The target is FMN reductase (NADPH) from Propioniciclava.

Target sequence: MARILSVLSAPGPGSRTDAVGVRAARRLAGLGHDVTDLAIRDLPADALLWRDVGHPAVAAALDRVEHADALIVTSAVYQSSFTAPVKAFLDLFPMNGLRDKFVLPFMVGGSAGHVLALDYALRPVLQSLAPTHVAAGRYILAAGVLLDAEGRVGFEESAAADIDRATADFAAQLGGPDRELRWAS

Starting minibinder: MKEFIIRDSADINLLSRLLVQREPSSRRRFLAAVLDGDATLEDVIAALREVAARNGITVEVEQ

Here is the predicted structure of the unmutated complex.
């Protein structure tokens, strides 16, 4: 099916933010897509910050982006916007670096008042990289992502439904009648 | 276009884009709501309703 790169942006493991992206990735893998994760925190911080595109770890990450048909991009809300690691990663991309790709964005925040941050902050940056399509995605309240004392992740019914609906719609867009024509060219 | 139904955050973001297309000055109104640290979901929806009403659109929120 499609090769999907799930970009995870949390500064450490066990995050509510990354859990949203992981759920979407697992559901796409369950539909037969080839889904792999890229955690931005695993890239060298100096190479990210100073745009060292020659660094081997960065070059390998950019190669994975180049060969992906689609990306999932998941970010927390910091300062009414997406996070610095996400921007630093996207700044590594060449001009039109999302050409021929579909993107599924998620934002995870503590306040429902930030619901428009997805469209006002993240979507414009993704669109500037010339993707074929940026899906609607969802803004997910962090409170709807449940972490227990053992680090297990659960979702309130509404958060799970939102993630799953956005993911199913995205999967349909990937499998549309003319998908092969769009991505093969 | 007479009625817009909000079911989730995707609908909220879509409505914002549609209203900015019809009334470009509304972008400032919606951006102010995003930047207000005390804004609630109801404040964001109220801003959308205000602009939508000027453009002949009734906004309904569903569960």
């Amino acid at each position: 099916m499609a090769r999907i790169l799930s970009v995870l942006s949390a500064p450490g493991p066990g995050s509510r933010t990354d859990a949203v992206g992981v759920r979407a990735a697992r559901r796409l893998a369950g539909l037969g897509h080839d889904v792999t994760d890229l955690a931005i925190r695993d890239l060298p911080a100096d190479a990210l910050l100073w745009r060292d595109v020659g660094h081997p770890a960065v070059a390998a990450a950019l190669d994975r982006v180049e060969h992906a048909d689609a990306l999932i991009v998941t970010s927390a809300v910091y300062q009414s916007s997406f996070t610095a690691p996400v921007k630093a990663f996207l700044d590594l991309f060449p001009m039109n670096g999302l050409r021929d790709k579909f993107v599924l964005p998620f934002m995870v925040g503590g306040s429902a008042g930030h619901v428009l941050a997805l469209d006002y902050a993240l979507r414009p940056v993704l669109q500037s990289l010339a993707p074929t399509h940026v899906a609607a995605g969802r803004y997910i309240l962090a409170a709807g992502v449940l972490l227990d004392a053992e680090g297990r992740v659960g979702f309130e019914e509404s958060a799970a439904a939102d993630i799953d609906r956005a993911t199913a719609d995205f999967a349909a867009q990937l499998g549309g009648p003319d998908r092969e024509l769009r991505w093969a060219s | 276009m007479k009625e817009f139904i909000i079911r989730d955050s995707a609908d909220i973001n879509l409505l914002s884009r549609l209203l900015v297309q019809r009334e470009p000055s509304s972008r400032r109104r919606f951006l102010a709501a995003v930047l207000d640290g005390d804004a609630t979901l109801e404040d964001v929806i109220a801003a959308l309703r205000e602009v939508a009403a000027r453009n002949g659109i009734t906004v309904e929120v569903e569960q």

Every structure and binding effect below is a computed estimate, not a measurement.

## Trial 1

Is Asn13Tyr in the binder predicted to help or hurt?

Result: It hurts, badly. Asn13, in the binder's first helix, hydrogen-bonds to the backbone of target Val115 and Asp119 and packs against Leu116 and Asp119. The mutant has no reliable bound position, perhaps because these surroundings do not accommodate the larger ring. The starting design remains the incumbent, the best so far.

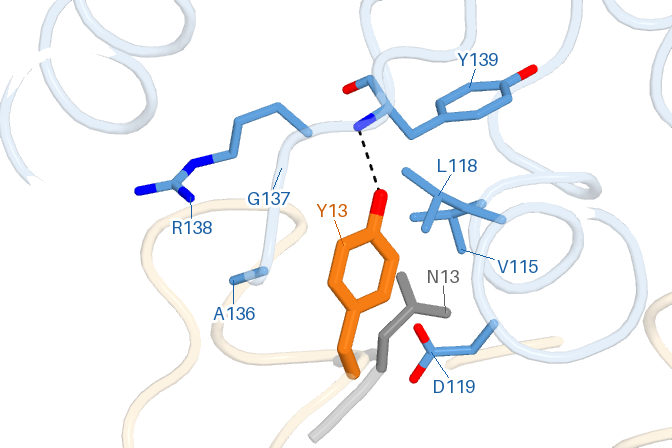
Asn13Tyr near target Val115 and Asp119, with the old side chain gray, the new one orange and target residues blue. These views use one predicted model apiece and draw its polar contacts as dashes; the text counts only contacts that most of the models share.

## Trial 2

Statement: Phe30Lys + Thr40Leu + Leu41His would impair predicted recognition of the target. True?

Result: True, severely. Binder Phe30 in helix 2 rests on target Tyr120, Leu41 in helix 3 rests on Ala112, and the loop residue Thr40 grazes Gly113. No dependable complex emerges. Making two hydrophobic contacts polar is a plausible cause, though the three mutations cannot be separated.

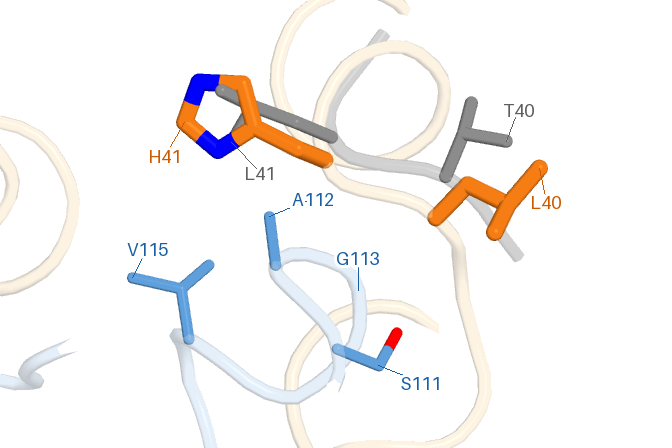
Leu41His and Thr40Leu, overlaid on the incumbent's pose, near target Ala112 and Gly113.

## Trial 3

True or false: Val44Lys weakens predicted binding.

Result: True, it becomes much weaker. Binder Val44, in helix 3, packs against target Gly113, Val115 and Leu116. With lysine the docking is uncertain, probably because this nonpolar patch offers nothing to offset a charge.

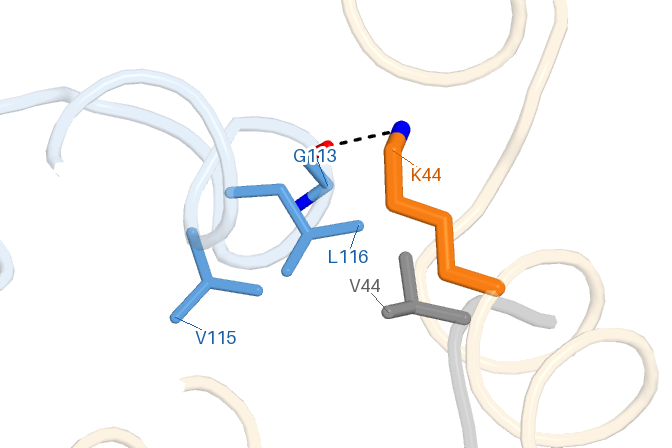
Val44Lys beside target Gly113, Val115 and Leu116.

## Trial 4

How is predicted binding affected by Ser9Gly + Arg27Leu + Ala39Arg?

Result: Very negatively. Binder Ser9, in helix 1, packs on target Tyr139 and hydrogen-bonds to its backbone. Arg27 in helix 2 only brushes target Tyr120, as the loop residue Ala39 does Ser111 and Gly113. The mutant cannot be placed with confidence, and no one mutation can be blamed.

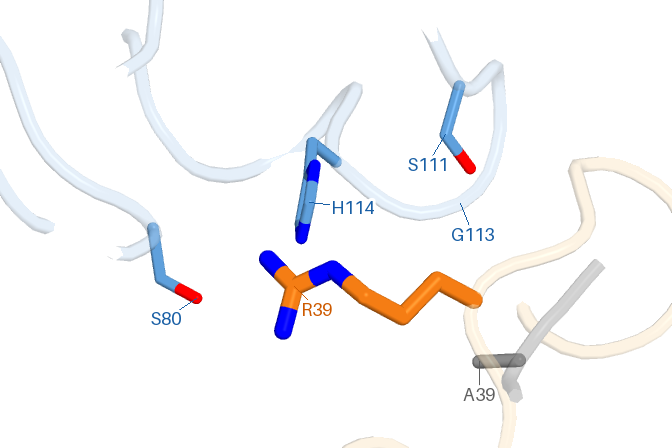
Ala39Arg, overlaid on the incumbent's pose, near target Ser111 and Gly113.

## Trial 5

Is Ile12Met + Arg17Phe + Leu35Lys expected to help or hurt?

Result: It hurts. In the binder's first helix, Ile12 packs on target Val115 and Leu116, and Arg17 forms a salt bridge with Asp119, though near the like-charged Arg123. Binder Leu35 skims target Ser80. The new binding geometry is unresolved, but phenylalanine cannot keep the salt bridge, which may contribute.

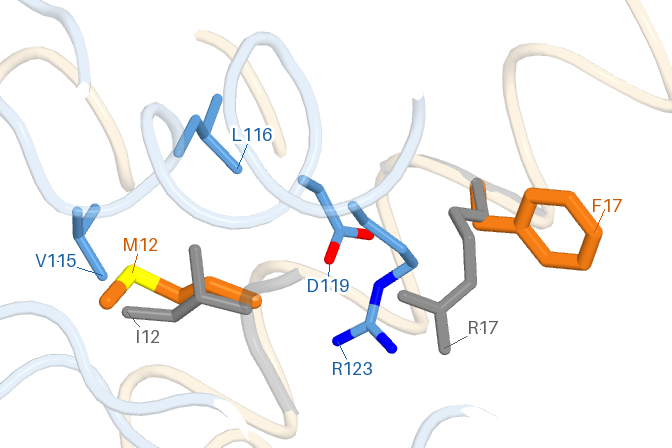
Arg17Phe and Ile12Met, overlaid on the incumbent's pose, with target Val115, Leu116, Asp119 and Arg123.

## Trial 6

Statement: Asp8Met would impair predicted recognition. True?

Result: True, greatly. Binder Asp8, in the loop before helix 1, forms salt bridges with target Arg138 and Arg165, despite the nearby Asp162. Neutral methionine cannot pair with either arginine, which likely explains why no convincing complex appears.

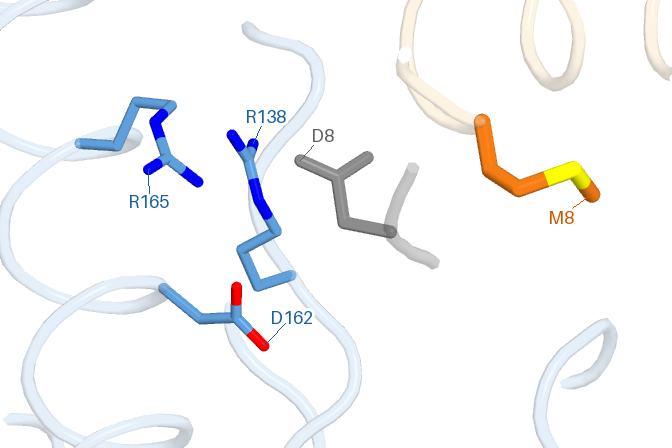
Asp8Met, overlaid on the incumbent's pose, with target Arg138, Asp162 and Arg165.

## Trial 7

True or false: Ile12Val + Arg17Asp weakens predicted binding.

Result: True, by a wide margin. Valine offers less bulk to target Val115 and Leu116, while aspartate puts a negative charge where the binder paired with target Asp119. Either could account for the failure to find a trustworthy pose.

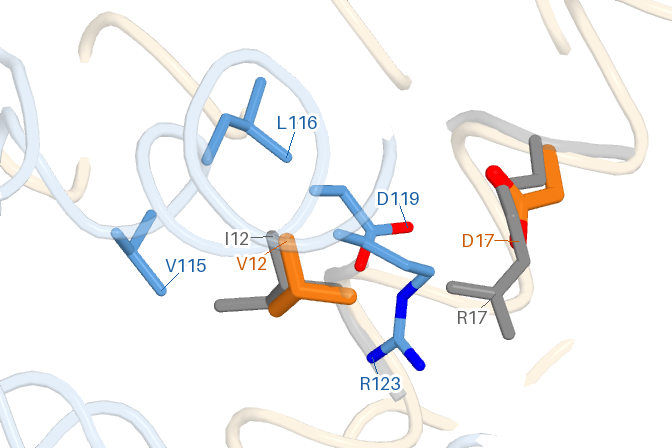
Arg17Asp and Ile12Val, overlaid on the incumbent's pose, with target Val115, Leu116, Asp119 and Arg123.

## Trial 8

How is expected binding affected by Asn13Ala + Arg17Tyr + Val34Ile?

Result: Very negatively. The binder gives up Asn13's hydrogen-bonding side chain and Arg17's charge, both directed at target Asp119, and enlarges Val34, which packs on target Leu116 from helix 2. Its placement becomes unreliable, and each mutation's share is unknown.

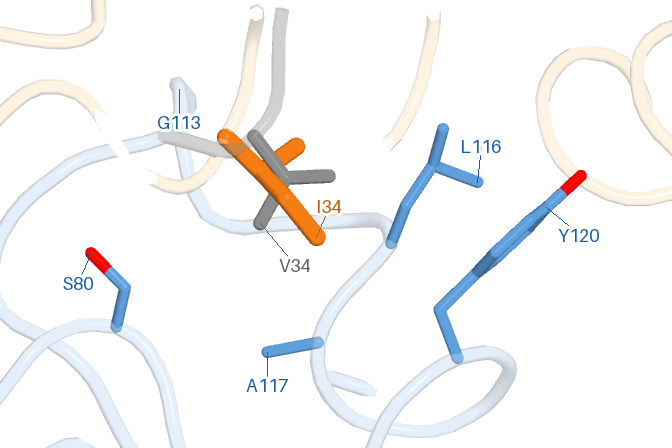
Val34Ile near target Leu116, Ala117 and Tyr120.

## Trial 9

Is Asp8Tyr + Asn13Phe predicted to help or hurt?

Result: It hurts considerably. Aromatic rings replace the binder's charge beside target Arg138 and Arg165 and its amide beside Val115 and Asp119, leaving no well-defined complex. This echoes the single mutations at both positions.

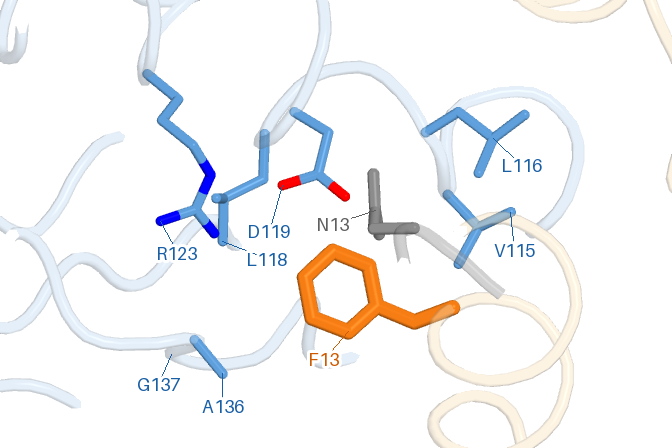
Asn13Phe near target Val115, Leu116 and Asp119.

## Trial 10

Statement: Ser9Gly + Leu31Gln would impair predicted recognition. True?

Result: Not true; recognition would improve, and this design becomes the incumbent. Binder Gly9 loses serine's hold on target Tyr139 and only grazes Val115 and Arg138. Gln31, in helix 2, packs on target Tyr120 as leucine did.

Elsewhere, binder Ser16 gains packing and a backbone hydrogen bond with target Tyr120. Binder Asn13 gains a hydrogen bond to target Asp119 but leaves Leu116, and binder Asp8 parts from target Arg138. The new polar contacts may outweigh the losses, but neither mutation can be credited alone.

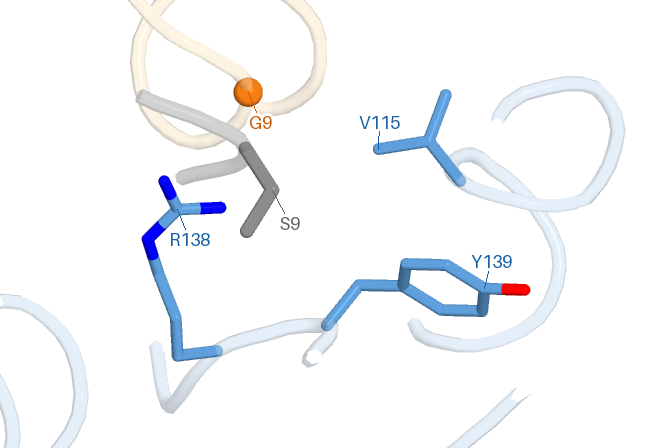
Ser9Gly near target Val115, Arg138 and Tyr139.

## Trial 11

True or false: Gly9Asp weakens predicted binding.

Result: True. Binder Asp9 packs on target Val115, which glycine hardly reached, but forms no salt bridge with Arg138. Binder Ala10 also loses its packing on that arginine. An unpaired charge against a hydrophobic side chain is probably a poor trade.

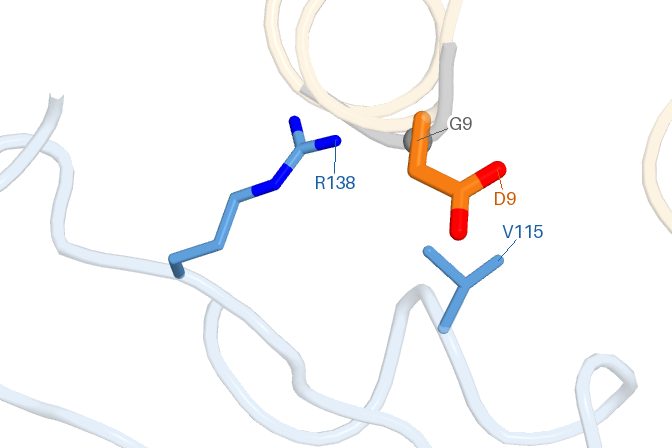
Gly9Asp beside target Val115 and Arg138.

## Trial 12

How is modelled binding affected by Ile12Val + Leu41Lys?

Result: Very negatively. The binder's contact with target Val115 is shortened at position 12, and its contact with Ala112 becomes charged at position 41. No credible docking remains. Both changes plausibly erode hydrophobic packing, though neither is tested alone.

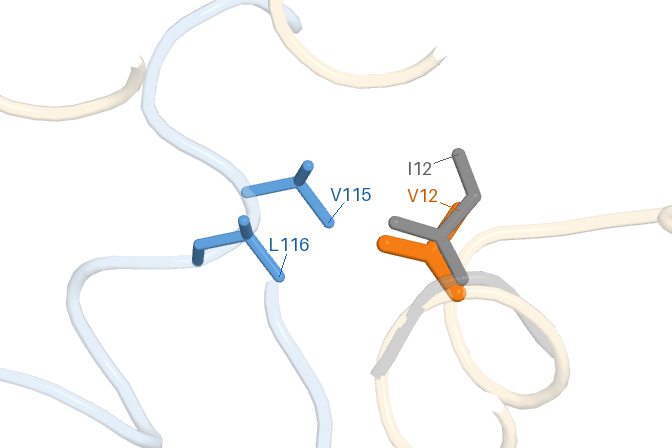
Ile12Val, overlaid on the incumbent's pose, beside target Val115 and Leu116.

## Trial 13

Is Phe30Gln + Gln31Leu + Gly37Glu expected to help or hurt?

Result: It hurts sharply. In the incumbent, Phe30 packs on target Leu116 and Tyr120, Gln31 packs on Tyr120, and the loop residue Gly37 lightly touches Ser80 and His114. The mutant's position is uncertain. Losing the ring is one suspect, but so are replacing the flexible glycine and undoing part of trial 10.

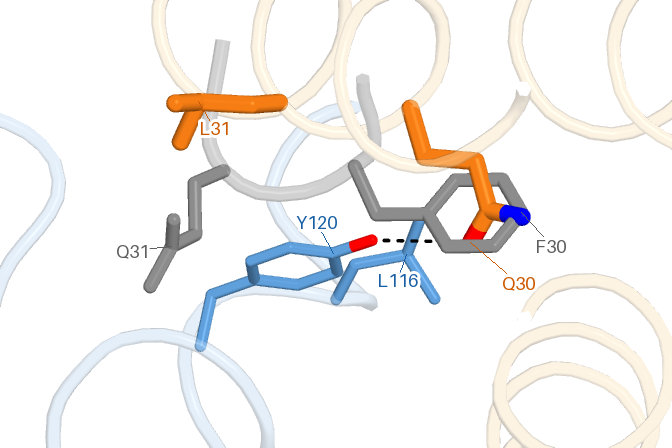
Phe30Gln and Gln31Leu beside target Leu116 and Tyr120.

## Trial 14

Statement: Asp36Asn would impair predicted recognition. True?

Result: Not true; recognition would improve, and Asn36 joins the incumbent. This binder loop position makes only glancing contact with target His114, before and after. The mutation removes a negative charge, but the contacts do not explain the gain.

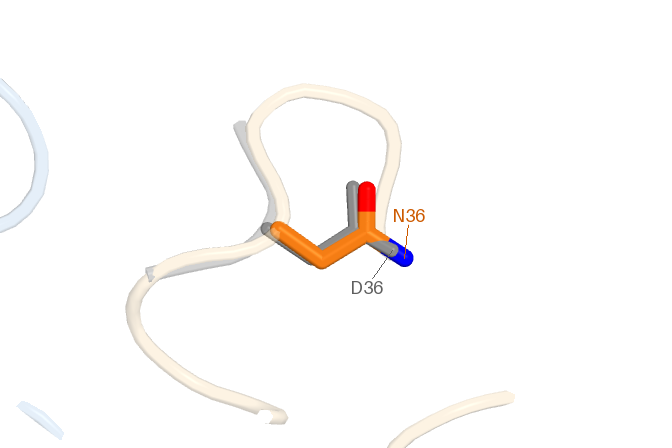
Asp36Asn, with no target residue near enough to be drawn.

## Trial 15

True or false: Gly9Ser + Asn13Tyr + Ser16Asn weakens predicted binding.

Result: False, it becomes stronger, and all three are carried forward. Binder Ser9 regains its packing and hydrogen bond with target Tyr139. Where Asn13 packed only on target Asp119, Tyr13 covers Val115, Leu116, Leu118 and Asp119 and hydrogen-bonds to the Val115 backbone. Binder Asn16 keeps packing on and hydrogen-bonding to target Tyr120, and adds packing on Leu116 and a hydrogen bond to Asp119.

Binder Asp8 packs on target Arg138 again, while binder Arg17 loses its salt bridge to target Asp119 and binder Val20 leaves target Tyr120. Since Asn13Tyr alone was harmful in trial 1, its value appears to depend on context. Asn16 may be the partner it needs, but positions 31 and 36 have also changed.

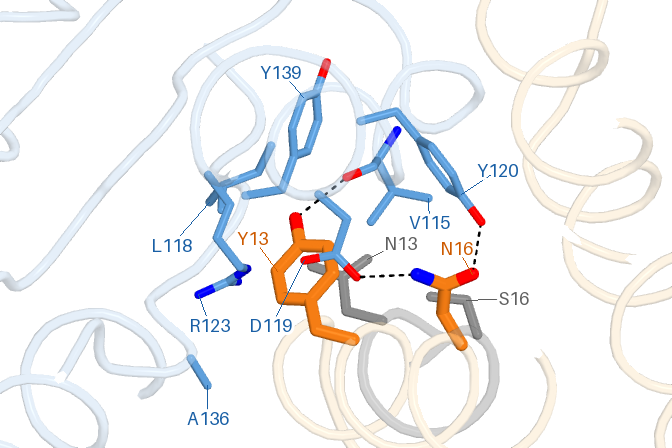
Asn13Tyr and Ser16Asn near target Val115, Leu118, Asp119 and Tyr120.

## Trial 16

How is predicted binding affected by Ala10Gly?

Result: Very negatively, so the incumbent stands. Binder Ala10 packs on target Arg138 from helix 1. Glycine removes that methyl group and may loosen the helix, either of which could explain why the complex is no longer confidently modelled.

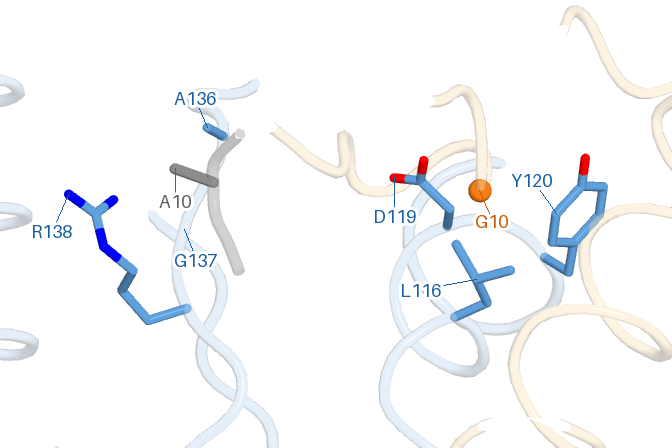
Ala10Gly, overlaid on the incumbent's pose, near target Arg138.

## The best design

The design from trial 15 is the best overall, with a confidently modelled interface and far better predicted binding than the start. Its net changes are Asn13Tyr + Ser16Asn + Leu31Gln + Asp36Asn.

Final sequence: MKEFIIRDSADIYLLNRLLVQREPSSRRRFQAAVLNGDATLEDVIAALREVAARNGITVEVEQ

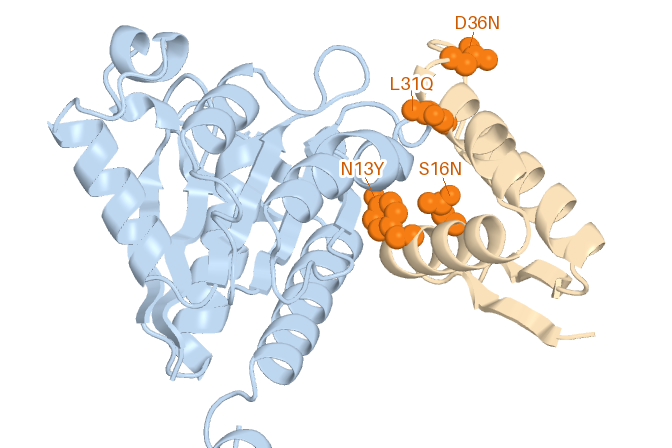
The final complex, with the target pale blue, the binder pale orange and side chains that differ from the start as orange spheres.

## What this target wants

The predictions favor hydrophobic cover for the target's stretch from Ala112 to Tyr120. Binder Ile12, Tyr13, Val34 and Val44 gather around target Leu116, with Leu41 on target Ala112 and Phe30 on target Tyr120. The evidence is clearest at position 44, since the others change only in combination or depend on context.

They also favor polar partners alongside that patch: an acidic binder residue 8 and an alanine at 10 against target Arg138, and an amide at 16 linking target Asp119 and Tyr120. Binder position 9 accepts glycine or serine, the latter reaching the target's Tyr139 backbone. Tyrosine at 13 is favored only in the company of Ser9, Asn16, Gln31 and Asn36, and asparagine beats aspartate at 36 for unclear reasons.

The changes to avoid are charges against the hydrophobic patch, loss of the acid at 8, aspartate at 9 and glycine at 10. Every design that replaces binder Arg17 fares worse, but always with other mutations, and the best design does without its salt bridge.